# Tuning a helical minibinder against a DUF6841 protein

A leucine on a β-strand stood out in this binding site, offering its nonpolar side chain from a surface built mostly of strands and their connecting loops. It belonged to the target, a DUF6841 domain-containing protein from Mycobacteriaceae.

Target sequence, possibly one domain of the protein: MPLDADSVDRWIAEYLGTFAACARGEVDMATLLPYYGVPLIFTSADGVTTVMTDDEAAAVIQSLIDGLRANGYHRTEVLHPEVTMLNSSSAVYRAAMSRRNSQNEEIDCPTVTYIVTDDVAGPRIVLLAAG

Starting minibinder, 64 residues: MSRRRRAYRRIRRALRELFGETDERELDRLAEALVDSIPSDPEALERALGVLLRALEIRRRARR

The two are predicted to dock like this:
Amino acid sequence: MPLDADSVDRWIAEYLGTFAACARGEVDMATLLPYYGVPLIFTSADGVTTVMTDDEAAAVIQSLIDGLRANGYHRTEVLHPEVTMLNSSSAVYRAAMSRRNSQNEEIDCPTVTYIVTDDVAGPRIVLLAAG
Amino acid sequence: MSRRRRAYRRIRRALRELFGETDERELDRLAEALVDSIPSDPEALERALGVLLRALEIRRRARR
């Protein structure tokens, strides 16, 4: 099934809700992991990590969640989202991601870029850049 | 040619190989965004994109 900008937008919104629910302990990591592809490229100002297995993905994502929970993370508010189709099976999602605590105070607001590709079982994030 | 400009061109080429022909403006924007996200080591990003490309090629062949 080909991707389009509207479906990518809705899918990323679903992913962000699932991520937040997982971070709050309401959803298992096993429910979150299918949103990611392998290999997964994770980049930040500190460097590039290439995740080659599902076990590695679980560990990396859990570490990210643990760091956010230590800062009181509750949910993500998306600011100024932009979806750009690269082709019928690939898209770029870019937005400012205001991470909020349980009192709705902003913890941080990085700009995040996702590359989403279509797979046999549906879309997958294959690159996540937080800059 | 500056180091950043060389990195931009290499990453843009890798993205074109990954995703095929697409709008050149969108490739430019994506390449800039990715280079900006990792100013200290764009060569590592280029290598990672190469790994992703090889993995996707293997999956395509296996599915055929």

All structures and effects on binding here were computed, so they are presumably sensible estimates but not measurements.

At the start, the binder's loop residues Phe19 and Thr22 met that leucine, target Leu86. Binder helix 2 lay across target Glu82, Val92, Ile115 and Leu127, while helix 3 covered target Pro39 and Ile41. Each round mutated the running best binder, initially the starting design.

## Round 1: p.Phe19Gln/p.Leu34Trp

Binder Phe19 rested against target Leu86, Ser90 and Ile115, with a backbone hydrogen bond to Asn87, while binder Leu34 touched target Leu127. The pair was predicted to destabilize the complex greatly. No reliable binding arrangement emerged. Lost aromatic packing or crowding by tryptophan could each have been responsible.

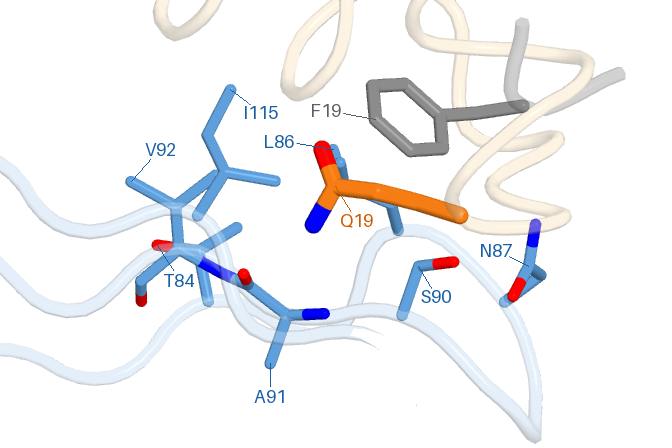
Binder p.Phe19Gln overlaid on the earlier pose, with the old side chain gray, the new one orange, and target residues including Leu86, Ser90 and Ile115 blue. The close-ups each come from a single predicted structure, whose polar contacts are dashed; some don't hold up in repeat predictions, and the text doesn't count them.

## Round 2: p.Val51Ala

In binder helix 3, Val51 contacted target Pro39 and Met52. Shortening it was computed to be unfavorable. Alanine only grazed target Pro39, suggesting that valine's methyl groups had supplied useful nonpolar contact.

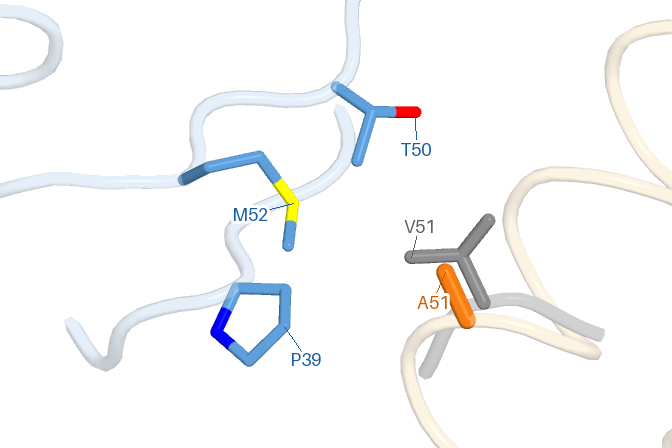
Binder p.Val51Ala beside target Pro39, Thr50 and Met52.

## Round 3: p.Leu45Ile/p.Arg59Gln

Binder Leu45 brushed target Ile41, Thr43, Val48 and Leu127, and binder Arg59 hydrogen-bonded to the backbone of target Val38. The variant was far inferior by the score and could not be placed with confidence. Isoleucine's β-branching suits helices less well than leucine, and glutamine lacks arginine's reach and charge, so either might have contributed.

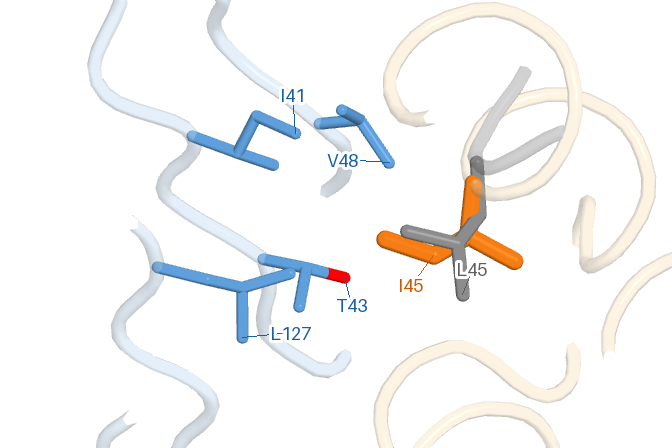
Binder p.Leu45Ile with target Ile41, Thr43, Val48 and Leu127.

## Round 4: p.Phe19Tyr/p.Gly20Pro

Binder Phe19 lay on target Leu86, Ser90 and Ile115, whereas its loop neighbor Gly20 had no consistent partner. These mutations were predicted to stabilize the complex, and both entered the running best.

Tyr19 kept only the packing against target Leu86. Elsewhere, binder Val51 gained contact with target Thr50, and binder Arg63 lost its packing against target Val120. These contacts did not readily explain the gain. Proline may have stiffened the loop, but neither mutation was tested alone.

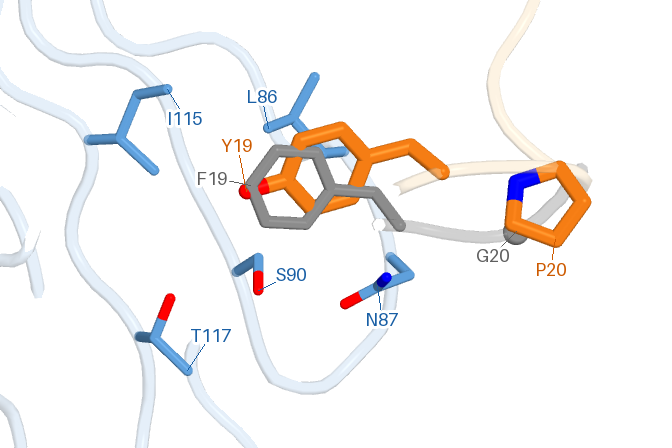
Binder p.Phe19Tyr/p.Gly20Pro near target Leu86, Asn87 and Ser90.

## Round 5: p.Ile38Leu

Binder Ile38, in the loop after helix 2, sat against target Thr43 and Val48. The exchange for its isomer was superior by the score and was carried forward.

Leu38 itself only skimmed target Thr43, Ser44, Ala45 and Val48. However, binder Ser37 gained a backbone-to-backbone hydrogen bond with target Ser44 and contact with Ala129, and binder Pro39 settled onto target Gly47. Helix 3 gave up some contacts with target Ile41 and Val48. Moving the side-chain branch away from the backbone probably let this segment fit the target strand better.

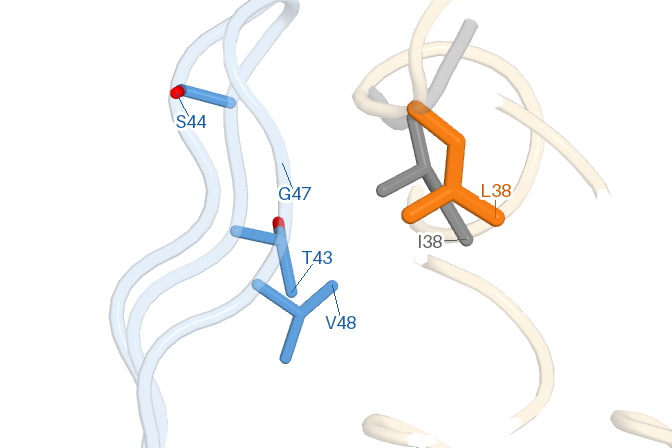
Binder p.Ile38Leu alongside target Thr43, Ser44, Gly47 and Val48.

## Round 6: p.Ala48Leu

Binder Ala48, on helix 3, now touched target Gly47 and Val48. Enlarging it was computed to be strongly unfavorable. The binder had no dependable placement, perhaps because leucine needed more room than this close approach allowed.

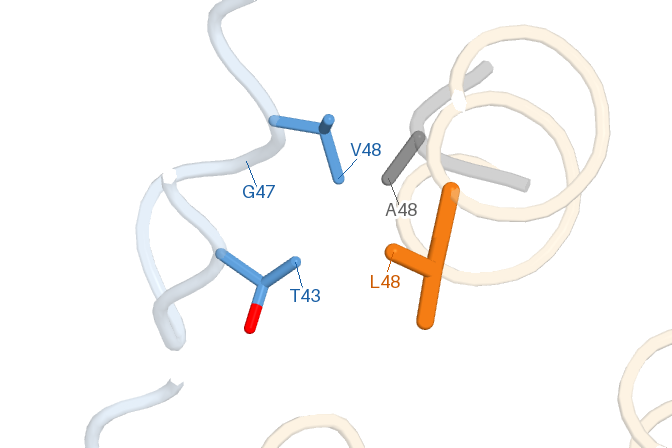
Binder p.Ala48Leu superimposed on the earlier pose, with target Thr43, Gly47 and Val48.

## Round 7: p.Tyr19Ser/p.Arg29Gln

Binder Tyr19 leaned on target Leu86, and binder Arg29 formed a salt bridge with target Glu82. Replacing both was predicted to destabilize the complex severely, and no convincing pose remained. Removing an aromatic ring and a complementary charge together plausibly loosened this end of the interface, though their shares could not be separated.

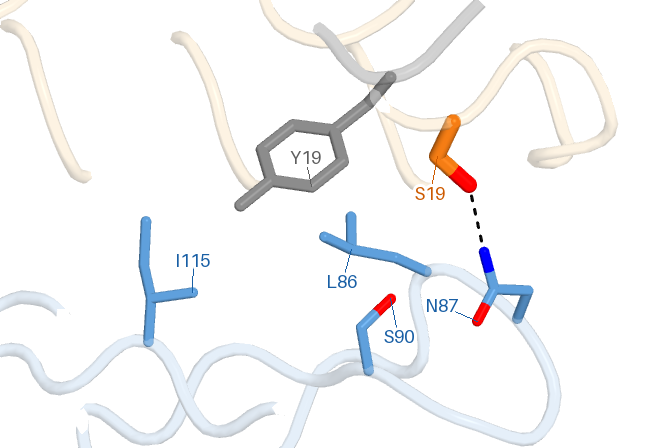
Binder p.Tyr19Ser near target Leu86, Ser90 and Ile115.

## Round 8: p.Arg29Gln/p.Arg59Phe

Binder Arg29 paired with target Glu82, while binder Arg59 now hydrogen-bonded to the backbone of target Pro39 and touched Val126. By the score, this variant was inferior to the running best. Gln29 merely brushed target Thr84, and Phe59 kept the contact with target Val126 without the hydrogen bond. One or both lost polar interactions likely accounted for the decline.

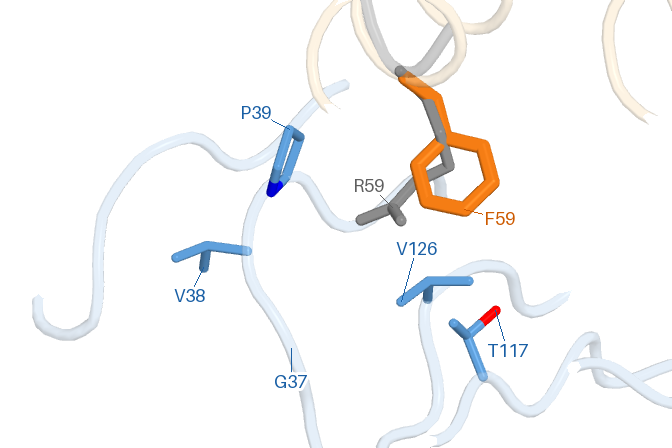
Binder p.Arg59Phe with target Val38, Pro39 and Val126.

## Round 9: p.Thr22Phe/p.Ile58Tyr

Binder Thr22 contacted target Leu86 and hydrogen-bonded to its backbone, while binder Ile58 lightly touched target Pro39. The combination was computed to be highly unfavorable, leaving the binding geometry uncertain. Phenylalanine has no hydroxyl to replace threonine's, although the bulk of either new ring could also have mattered.

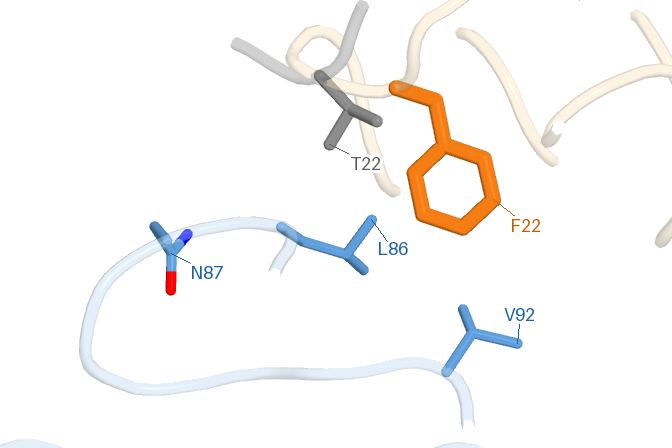
Binder p.Thr22Phe beside target Leu86, Asn87 and Val92.

## Round 10: p.Leu34Phe/p.Leu38His

Binder Leu34 met target Leu127, and binder Leu38 skimmed target Thr43, Ser44, Ala45 and Val48. The result was far inferior by the score, with no trustworthy pose. As in round 1, a ring at position 34 may have been too bulky, but histidine might equally have disturbed the loop.

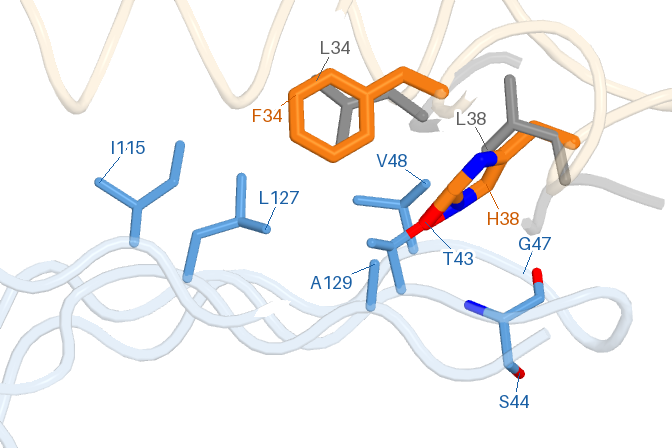
Binder p.Leu34Phe/p.Leu38His among target Thr43, Val48, Leu127 and Ala129.

## Round 11: p.Tyr19Trp

Binder Tyr19 had target Leu86 as its packing partner. Tryptophan was computed to be about neutral, so tyrosine stayed.

Trp19 reached target Leu86, Ser90 and Ile115 and hydrogen-bonded to Ser90. Binder Glu21 also gained a hydrogen bond to target Asn87, and binder Leu38 packed against target Thr43. The richer contacts brought no advantage, possibly because burying polar groups offset their benefit.

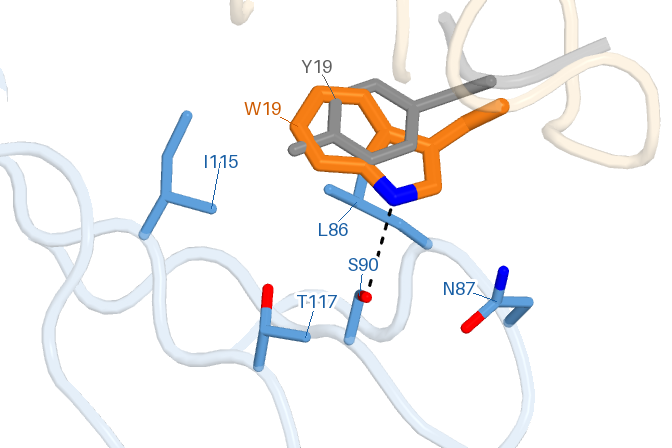
Binder p.Tyr19Trp with target Leu86, Asn87, Ser90 and Ile115.

## Round 12: p.Asp23Pro/p.Glu26Ala

Binder Asp23, in the loop before helix 2, made no lasting target contact, and binder Glu26 rested on target Thr84. The pair was computed to be favorable and joined the running best.

Pro23 only grazed target Leu86, as Ala26 did target Thr84, while binder Leu38 gained firmer contact with target Thr43. The benefit may have been indirect, since proline restricts a loop and alanine favors a helix. Removing negative charge near target Glu82 was another possible reason.

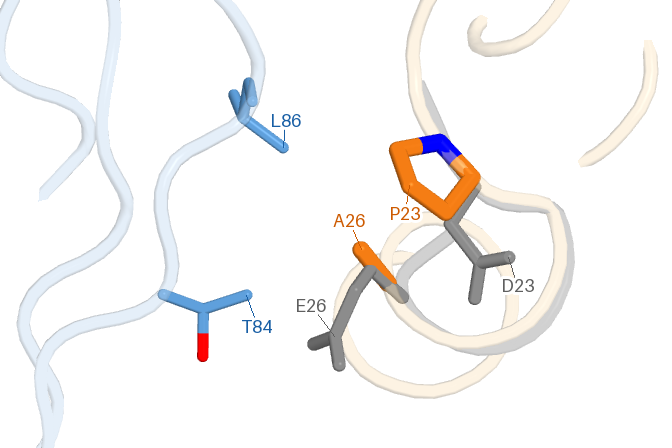
Binder p.Asp23Pro/p.Glu26Ala next to target Thr84 and Leu86.

## Round 13: p.Ala48Leu

In the updated running best, binder Ala48 lay against target Gly47. Leucine here was predicted to destabilize the complex greatly. Again no reliable pose emerged, consistent with limited space opposite a glycine, whose lack of a side chain lets a partner approach closely.

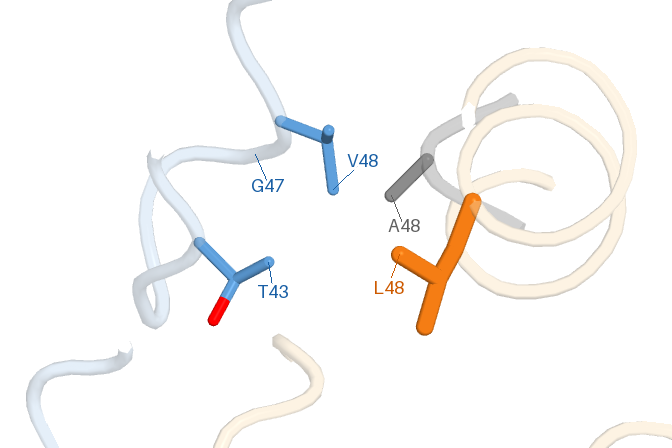
Binder p.Ala48Leu laid over the preceding design's pose, near target Thr43, Gly47 and Val48.

## Round 14: p.Ala44Asp/p.Ala48Leu

Binder Ala44 had no regular target partner, and binder Ala48 touched target Gly47. This variant was much inferior by the score.

Asp44 made no steady contact, but Leu48 did pack against target Gly47 and Val48. Despite some new contacts elsewhere, binder Ser37 lost its backbone bond to target Ser44, and binder Leu38 and Pro39 lost their packing against target Thr43 and Gly47, respectively. Accommodating leucine apparently came at the neighboring loop's expense, though aspartate may have contributed.

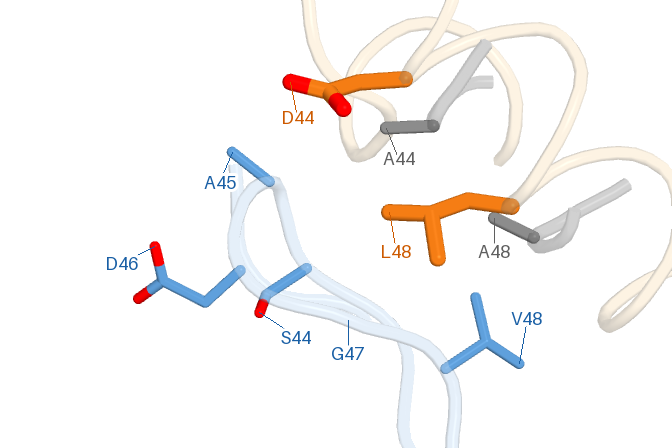
Binder p.Ala44Asp/p.Ala48Leu beside the target segment from Ser44 to Val48.

## Round 15: p.Arg47Glu/p.Ala48Leu

Binder Arg47 lacked a persistent contact, while adjacent Ala48 met target Gly47. Together the mutations were computed to be very unfavorable.

Glu47 reached target Val48, but Leu48 only brushed target Thr43 and Val48. Binder Val51 and Leu52 lost their packing against target Val48, with Val51 gaining target Ile41, and the backbone bond to target Ser44 disappeared again. This too suggested that leucine disturbed the seating of helix 3.

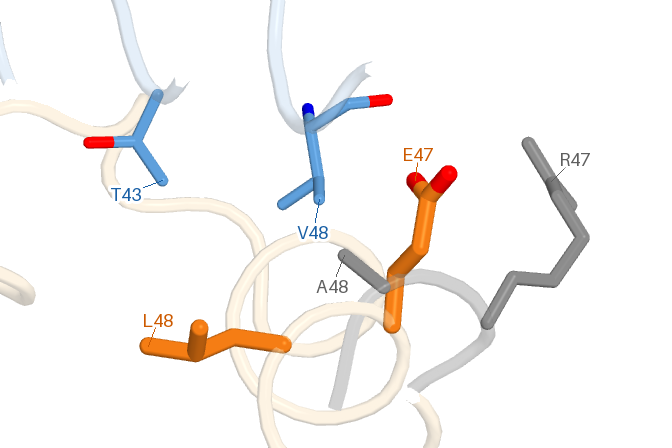
Binder p.Arg47Glu/p.Ala48Leu near target Thr43 and Val48, with the old binder overlaid on the new pose.

## Round 16: p.Ser37Glu/p.Leu38Tyr

Binder Ser37 hydrogen-bonded to target Thr43, paired its backbone with Ser44 and Ala45, and touched Ala129. Binder Leu38 rested on target Thr43. Changing both was predicted to destabilize the complex substantially.

The binder shifted. Its Glu37 formed a salt bridge with target Arg94, and its Tyr38 hydrogen-bonded to the backbone of target Thr111 while lying on Ala129, Ala130 and Gly131. Binder Leu30 lost target Ile115, and binder Pro39 lost target Ala45 and Gly47. The new interactions seemingly could not replace the original backbone pairing and packing.

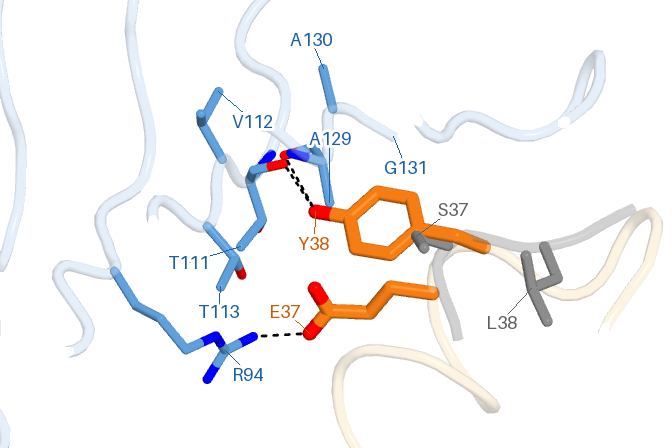
Binder p.Ser37Glu/p.Leu38Tyr with target Arg94, Thr111 and Ala129 through Gly131.

## Round 17: p.Arg29His/p.Leu56Met

Binder Arg29 held the salt bridge to target Glu82, and binder Leu56 just reached target Ile41. By the score, the variant was far inferior.

His29 lay on target Thr84 instead, and Met56 found no steady partner. Binder Ser37 lost its hydrogen bonds to target Thr43 and Ala45, and binder Leu52 left target Val48. Histidine, shorter and mostly uncharged, probably could not substitute for arginine, although methionine's part remained unresolved.

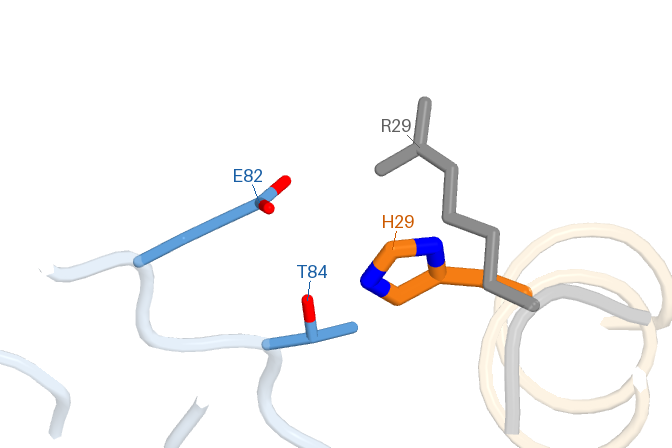
Binder p.Arg29His beside target Glu82 and Thr84.

## The final design: p.Phe19Tyr/p.Gly20Pro/p.Asp23Pro/p.Glu26Ala/p.Ile38Leu

The overall best came from round 12 and included the mutations of rounds 4 and 5. It was far superior to the start by the score, with a confidently predicted interface.

Final sequence: MSRRRRAYRRIRRALRELYPETPERALDRLAEALVDSLPSDPEALERALGVLLRALEIRRRARR

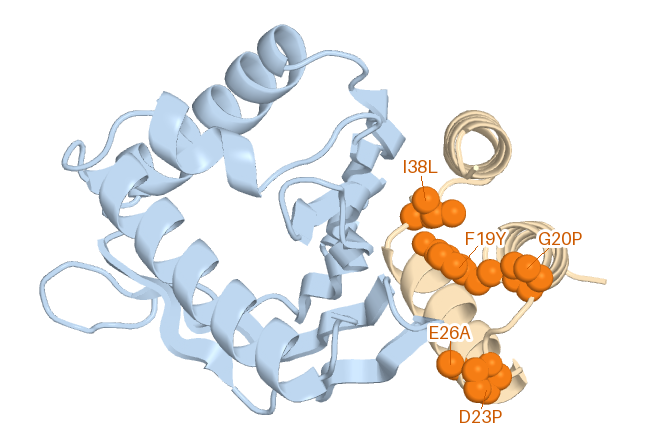
The whole final complex, with the target pale blue, the binder pale orange and side chains that differ from the start as orange spheres.

## What this target wanted from a binder

The predictions favored a close fit along target Thr43 to Val48. Binder Ser37 supplied hydrogen bonds, leucine suited position 38 better than isoleucine, and Pro39 and a small Ala48 lay against target Gly47. Nonpolar packing came from binder Leu30, Leu34, Val51, Leu52 and Ala55, with valine preferred over alanine at 51.

Near target Leu86, the favored binders carried tyrosine or tryptophan at 19 and a hydrogen-bonding threonine at 22. Prolines at 20 and 23 and alanine at 26 arrived in favorable pairs. Binder arginines at 29 and 59 reached target Glu82 and the backbone of target Pro39, respectively, though neither was mutated alone.

The predictions argued most clearly against leucine at binder position 48. With less certainty, because the mutations came in pairs, they also disfavored nonaromatic polar residues at 19, rings at 22, 34 or 38, glutamate at 37, and the loss of either arginine.